A tryptophan, with its broad indole ring, was the landmark of the binding site on the target, a winged helix-turn-helix domain-containing protein from Natronomonas salina. The starting design, a 78-residue minibinder, met this largely helical site with two helices joined by a loop. All structures and binding effects described here were computational predictions, and none was measured experimentally.

Target sequence: MSYLQVNTSIGMTDEWNNIGFIVSSRYRKIVIRELHENPSTPSQIAERADVSIANISNALSQLRENNCVELLVDEERRKGRVYGLTETGQAIWDDLEEKQLL

Starting binder sequence: SSALLESLMEMQRALVFFMARFIDNLDAADGADDDDADGDEAERIGDLMYEFNQALNRLIAEVLEAEEEEEEEEEEDD

A model of the two together, with the target as the first chain:
Amino acid sequence: MSYLQVNTSIGMTDEWNNIGFIVSSRYRKIVIRELHENPSTPSQIAERADVSIANISNALSQLRENNCVELLVDEERRKGRVYGLTETGQAIWDDLEEKQLL
Amino acid sequence: SSALLESLMEMQRALVFFMARFIDNLDAADGADDDDADGDEAERIGDLMYEFNQALNRLIAEVLEAEEEEEEEEEEDD
Repeated sequence: MSYLQVNTSIGMTDEWNNIGFIVSSRYRKIVIRELHENPSTPSQIAERADVSIANISNALSQLRENNCVELLVDEERRKGRVYGLTETGQAIWDDLEEKQLL
Repeated sequence: SSALLESLMEMQRALVFFMARFIDNLDAADGADDDDADGDEAERIGDLMYEFNQALNRLIAEVLEAEEEEEEEEEEDD
């Protein structure tokens, strides 16, 4: 039940699960790092990191499904979709930094 | 007991560090060239390791819940 997930003990175990979700994919790690610095479109991330936009778009979809990123503009297509970190995504970034997993 | 929980959390920590190192080694071996071929296989292996991490996380959550009940009776042990 999602209401029970706010219990502190369960929240602690979710921390390592969330970290594992990020560090198990180089593309999810790239996306989190790039969005931590600036809100960005998929093509901006792909260009800055010199990786395929297909891999970045897939990582963004997975991160959005897990509430780590959010679309900051509606379905406005001009220059693509701008994403940013959610509060959850920012908390995971802080965790990665503290645990020296960046 | 807390020894069991500590052991399981160390296993999860070790798995997470292994996953991170695995991904870093792929980047180094590739020379930062990711075109098409190796991205799919590395992502598939990462997905398997993450699935293993999720199973371990569920086990930890179960043990943690049991330890919360156990700690109520251990408050005056020493």

The binder's first helix lay against target W16 and reached along to R26 and K29, while its second ran past target Y27, N17 and S9. Each candidate carried one mutation and was compared with the template, the best design up to that point.

## Candidate 1: E43M

Binder E43, in the second helix, hydrogen-bonded to target S25 and rested against S25 and Y27. In the E43M mutant, predicted target binding was diminished. The complex could not be modelled reliably, so the methionine's contacts were unknown. Losing the carboxylate probably removed a useful polar anchor, and the template kept its glutamate.

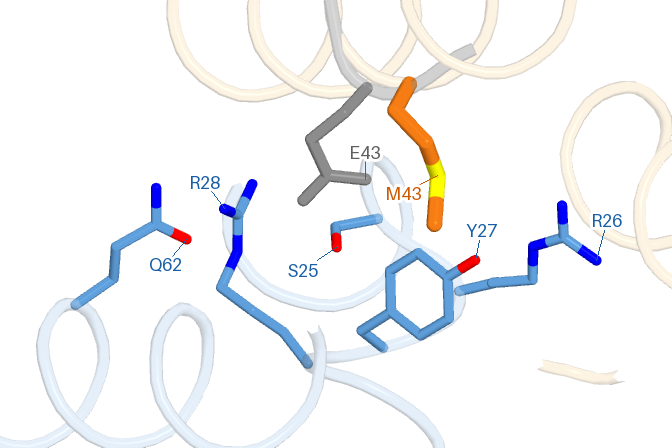
E43M, overlaid on the earlier design's pose near target S25, R26 and Y27, with the old side chain in gray, the new one in orange and target residues in blue. Here and below, any dashes link polar atoms that lie close in one sampled model; a bond that most other predictions lack is treated as absent in the text.

## Candidate 2: D34E

Binder D34, in the loop, only grazed target R26, Y27 and V51. Predicted affinity after D34E stood about level with the template's. The longer side chain lay against target Y27, V51 and S52 and hydrogen-bonded to S52 and N55, while binder Y50 lost its packing against target N17. Hydrogen bonds from an exposed loop may do little more than replace those with water. The mutation was not kept.

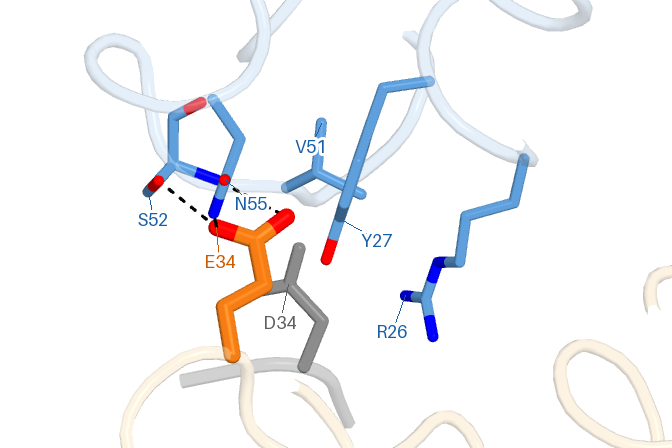
D34E beside target R26, Y27, V51, S52 and N55.

## Candidate 3: N53L

Binder N53, in the second helix, made only glancing contact with target W16, N17 and G20. Against the template, N53L was predicted to give a better binder. Leucine brushed the same residues just as lightly, and binder N57 lost its packing against target N17, so the contacts did not explain the gain. Leucine may have helped by favoring a helix more than asparagine does, or by being easier to shield from water. This candidate became the template.

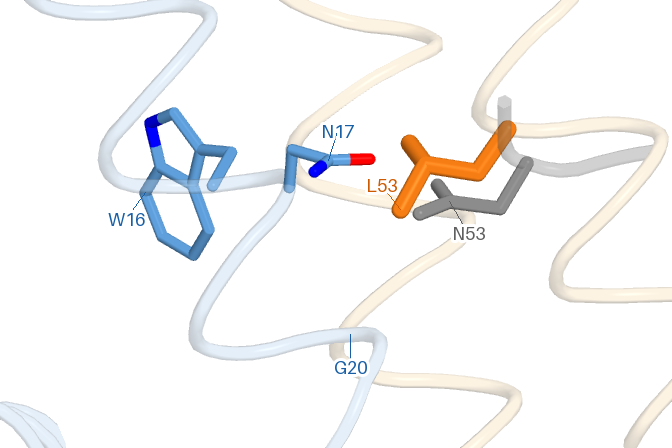
N53L facing target W16, N17 and G20.

## Candidate 4: E67A

Binder E67, farther along the second helix, skimmed target M1. E67A was expected to leave binding essentially as it was. Alanine made no lasting contact with the target, which suggested that the glutamate had contributed little. The template was unchanged.

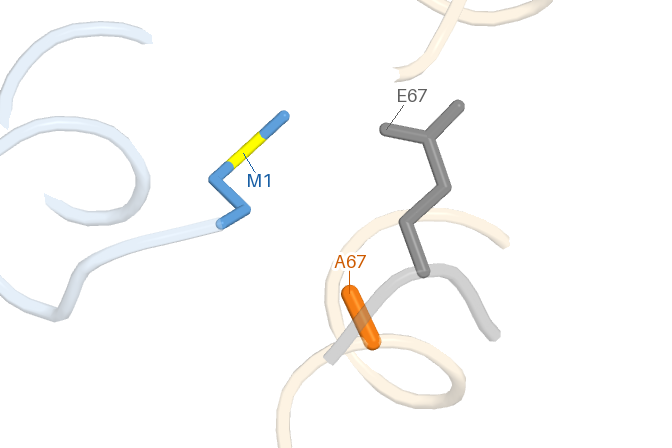
E67A near target M1.

## Candidate 5: V16Y

Binder V16, in the first helix, nestled against target W16 and I19. The prediction marked V16Y as strongly affinity-reducing. No trustworthy arrangement of the complex emerged. Valine had occupied a close, nonpolar meeting point between helices, and a tyrosine ring was probably too large for it. Valine stayed.

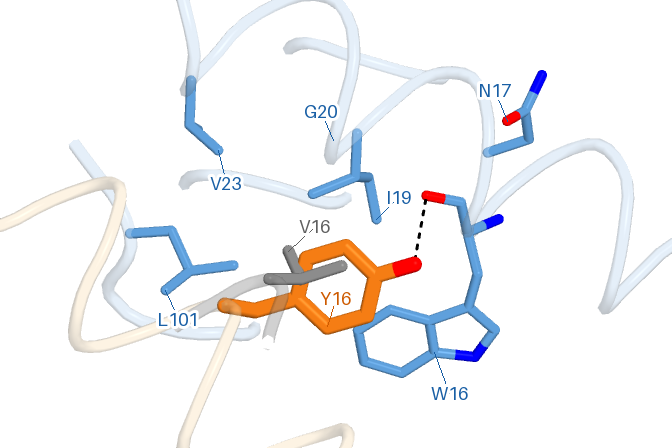
V16Y among target W16, N17, I19, G20 and V23.

## Candidate 6: R13K

Binder R13, in the first helix, leaned on target W16. With R13K, the binder's computed hold on the target was neither tighter nor looser. Lysine leaned on the same tryptophan, plausibly because both side chains offer a run of methylene groups to the ring. Arginine was retained.

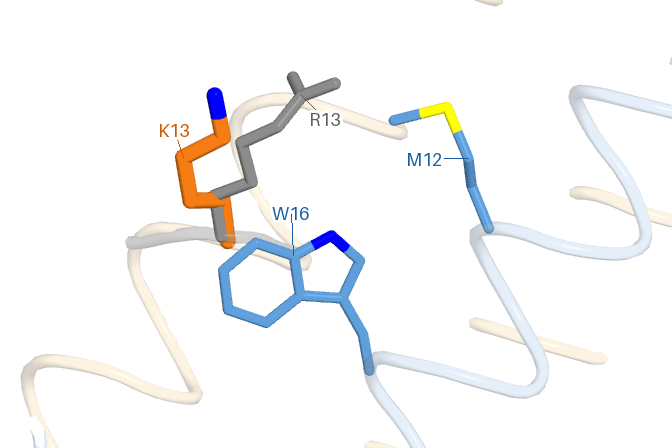
R13K next to target M12 and W16.

## Candidate 7: A61Y

Binder A61, in the second helix, had no persistent contact with the target. The A61Y mutant showed enhanced target binding in the prediction. Tyrosine settled against target I10 and T13 and hydrogen-bonded to D14. The first helix also gained contacts: binder M9 met target S9, binder V16 met target G20, and binder Q12 hydrogen-bonded to the backbone of target T13. The ring apparently bridged a gap that alanine had left open, with its hydroxyl well suited to the aspartate beyond. This candidate became the template.

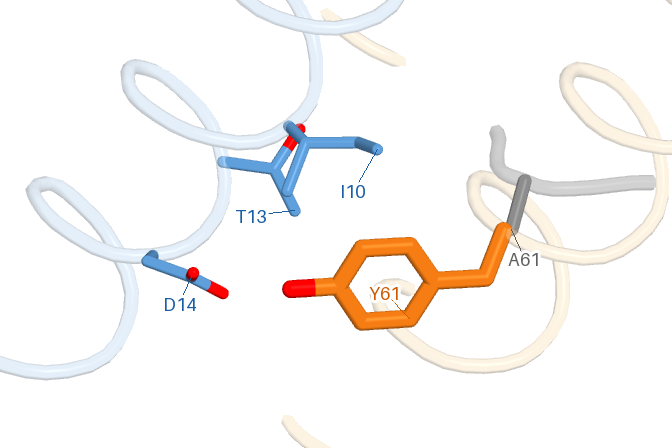
A61Y alongside target I10, T13 and D14.

## Candidate 8: R13E

Binder R13 still rested on target W16 when R13E reversed its charge. Computed affinity remained roughly level with that of the template. Glutamate kept the tryptophan contact, although binder N57 and I60 lost their packing against target N17 and T13, respectively. Since arginine, lysine and glutamate served similarly, the aliphatic part of the side chain seemed to matter more than its charge. The mutation was not adopted.

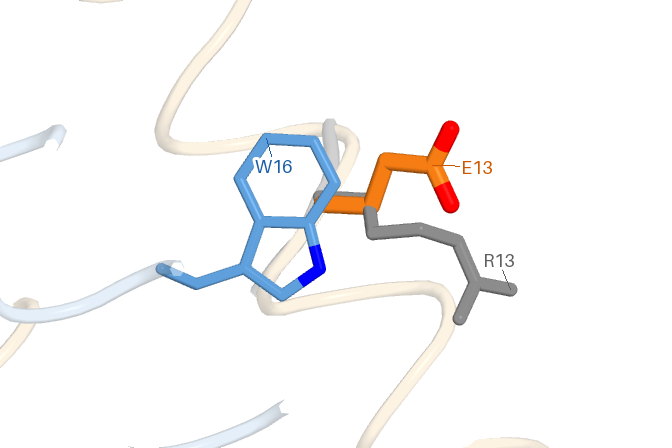
R13E beside target W16.

## Candidate 9: V16Y

In the current template, binder V16 touched target G20 as well as W16 and I19. Here V16Y was predicted to leave a much poorer binder. Once again, the two proteins could not be placed together with confidence. Glycine lets a neighboring helix approach closely, and the repeated result supported the inference that there was too little room for a bulky ring. The template stood.

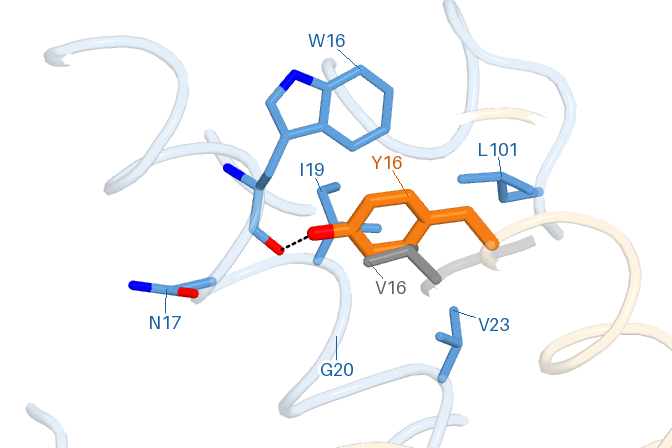
V16Y with target W16, I19, G20, V23 and L101.

## Candidate 10: S2E

Binder S2, at the start of the first helix, had no regular partner on the target. S2E was expected to make little difference to binding. Glutamate reached target M1 and Q5 only marginally, and probably remained mostly in water. Serine was kept.

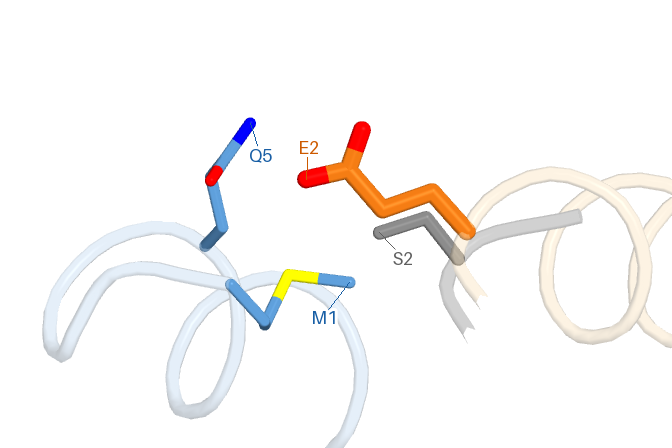
S2E near target M1 and Q5.

## Candidate 11: D27Q

Binder D27, late in the first helix, formed a salt bridge with target R26. The calculation classed D27Q as affinity-neutral. Glutamine lay against R26 without the charge pairing, and binder D34 gained a hydrogen bond to target Y27. Either these contacts compensated or the salt bridge was worth little, as is common at a protein surface. The template was unchanged.

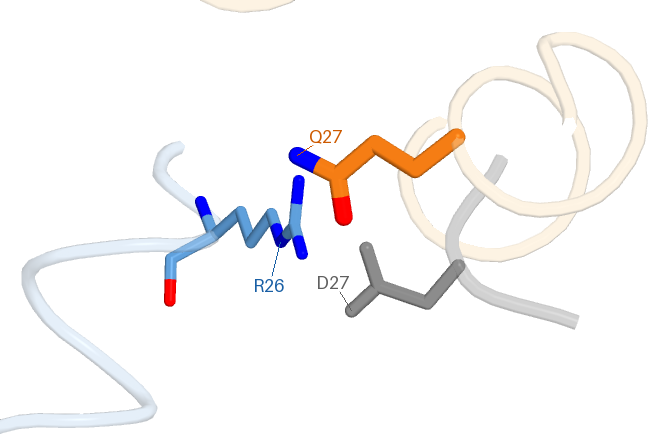
D27Q at target R26, with the old binder overlaid on the new pose.

## Candidate 12: D34V

In this template, binder D34 made no sustained contact from its place in the loop. After D34V, the modelled grip on the target was about as firm as before. Valine pressed against target R26 and V51, while binder V16 lost contact with target G20. A nonpolar contact here thus seemed no more useful than the earlier polar ones, and aspartate stayed.

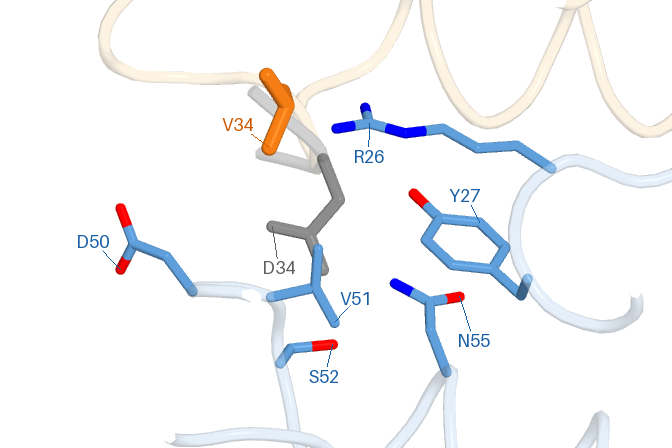
D34V near target R26, Y27, V51 and S52.

## Candidate 13: Y61N

Binder Y61 covered target I10 and T13 and hydrogen-bonded to D14. Predicted target binding was diminished in the Y61N mutant. Asparagine scarcely reached I10 and T13, and the bond to D14 disappeared. Binder L5 and M9 lost their contacts with target M1 and S9, respectively, and binder Q12 lost its bond to the target T13 backbone. Like alanine, asparagine was probably too short to span the gap, despite its ability to donate hydrogen bonds. Tyrosine was retained.

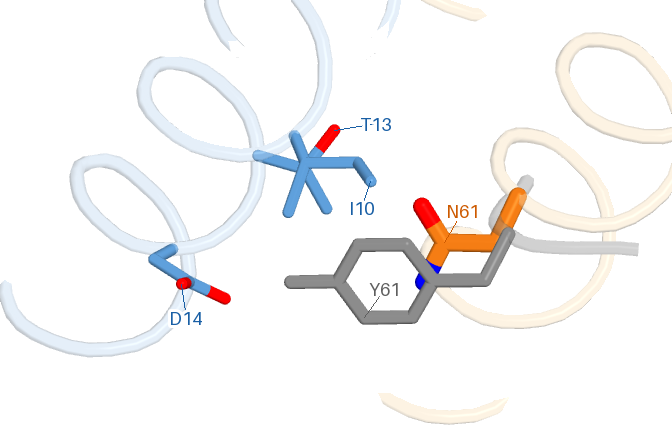
Y61N opposite target I10, T13 and D14.

## Candidate 14: Q12H

Binder Q12, in the first helix, lay against target T13 and W16 and hydrogen-bonded to the T13 backbone. Affinity after Q12H was predicted to match the template's fairly closely. Histidine touched target T13, W16 and N17 but lacked the backbone bond. Binder M9 also lost contact with target M12, and binder N57 lost its hydrogen bond to target N17. The ring's wider contact may have offset these losses. The mutation was not carried forward.

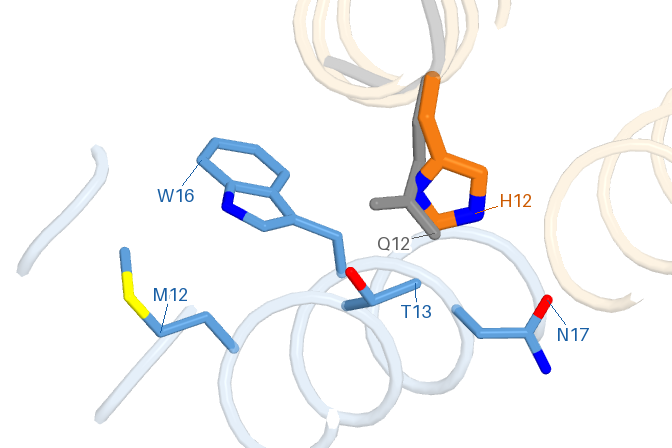
Q12H among target M12, T13, W16 and N17.

## Candidate 15: I23S

Binder I23, in the first helix, fitted against target S24 and R26. Relative to the template, I23S was predicted to yield a poorer binder. Serine made only faint contact with target V23 and K29. Even polar residues present carbon atoms for packing, and isoleucine had probably covered surface that the small, polar serine could not. Isoleucine stayed.

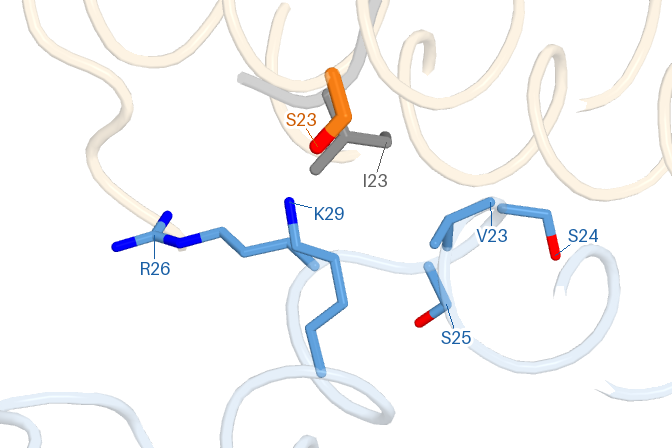
I23S near target V23, S24, R26 and K29.

## Candidate 16: E71L

Binder E71, toward the end of the second helix, touched target M1 and hydrogen-bonded to its backbone. E71L was expected to improve binding. Leucine gave up the hydrogen bond but lay across target M1, S2 and Y3. Binder L64, E67 and E68 gained contacts with target I10, M1 and Y3, respectively, although binder Y61 lost its contact with target I10. A nonpolar side chain likely suited the methionine and tyrosine better than a carboxylate did, helping the target's N-terminus settle against the helix. This candidate became the template.

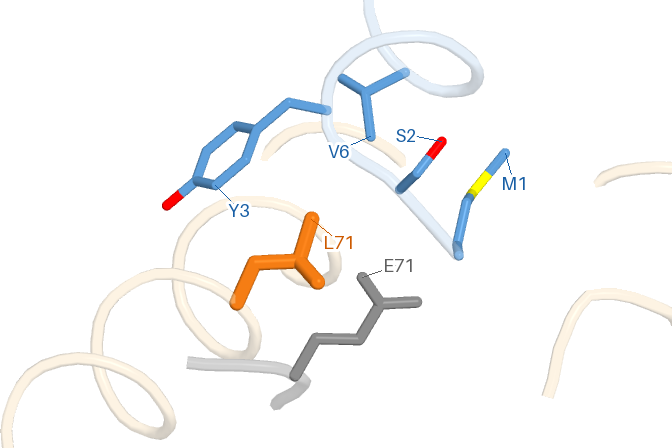
E71L beside target M1, S2, Y3 and V6.

## Candidate 17: D34E

Binder D34 now touched target S52 and hydrogen-bonded to it. In this setting, D34E was predicted to be affinity-neutral. Glutamate lay against target Y27, V51 and S52 and hydrogen-bonded to Y27 and S52, while binder I23 regained contact with target R26. Extra loop contacts again brought no evident benefit, perhaps because ordering a flexible side chain has its own cost. The template was unchanged.

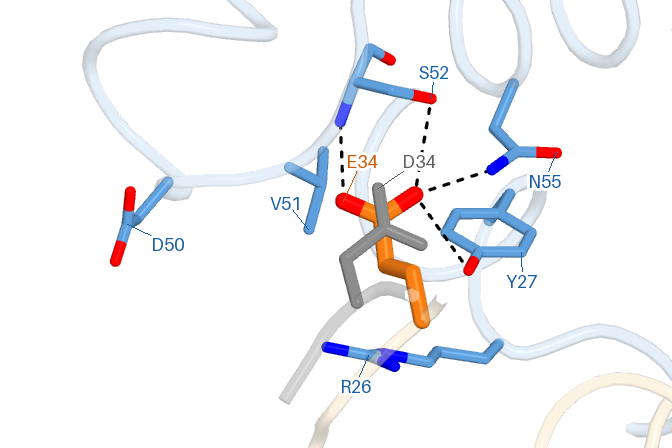
D34E with target Y27, V51, S52 and N55.

## Candidate 18: S2E

Binder S2 still lacked a stable contact with the target. With S2E, the predicted hold was neither appreciably tighter nor looser. Glutamate rested on target M1, and binder I23 picked up its contact with target R26. The position was probably too peripheral to matter much, and the mutation was not kept.

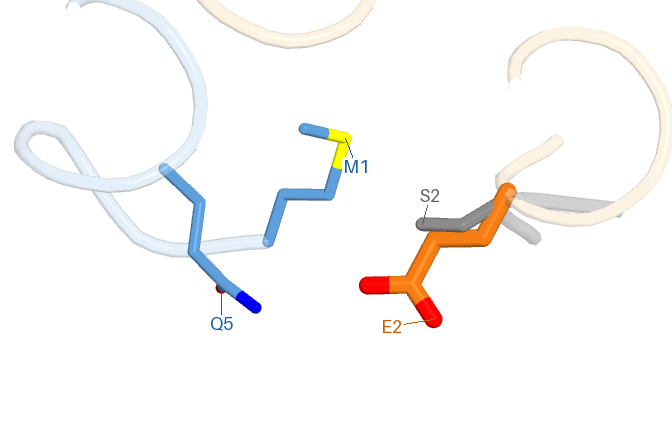
S2E next to target M1 and Q5.

## The final design

The best design was candidate 16, which combined N53L, A61Y and E71L. Its interface was modelled with confidence, and it was predicted to bind far better than the starting design.

Final binder sequence: SSALLESLMEMQRALVFFMARFIDNLDAADGADDDDADGDEAERIGDLMYEFLQALNRLIYEVLEAEEEELEEEEEDD

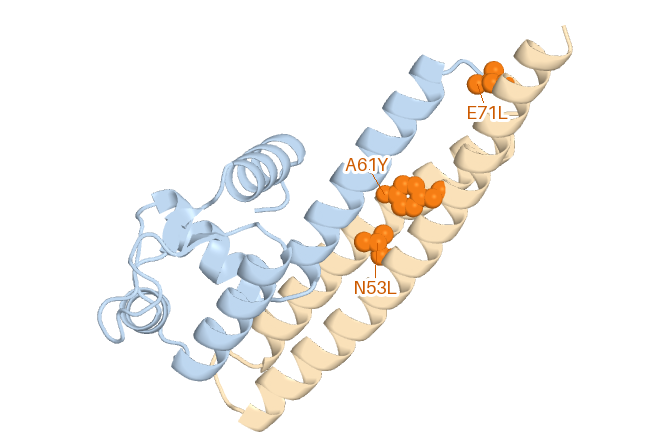
The whole final complex, with the target in pale blue, the binder in pale orange and the side chains that differ from the start as orange spheres.

The predictions favored a compact nonpolar residue, valine, at binder position 16 against target W16, I19 and G20, and a substantial hydrophobic one, isoleucine, at position 23 against target S24. Along the second helix, they favored glutamate at 43 to hydrogen-bond with target S25, leucine at 53 over target G20, tyrosine at 61 to cover target T13 and reach D14, and leucine at 71 against the target's N-terminus. Binder F17 on target W16, binder Y50 on target N17 and F21, and the salt bridge from binder D24 to target K29 also belonged to the interface, but their importance went untested.

Binder positions 2, 12, 13, 27, 34 and 67 tolerated the substitutions tried, and adding contacts from the loop brought no predicted gain. The predictions argued against a bulky ring at binder position 16, a small polar residue at 23, a short side chain at 61, and exchanging the carboxylate at 43 for methionine.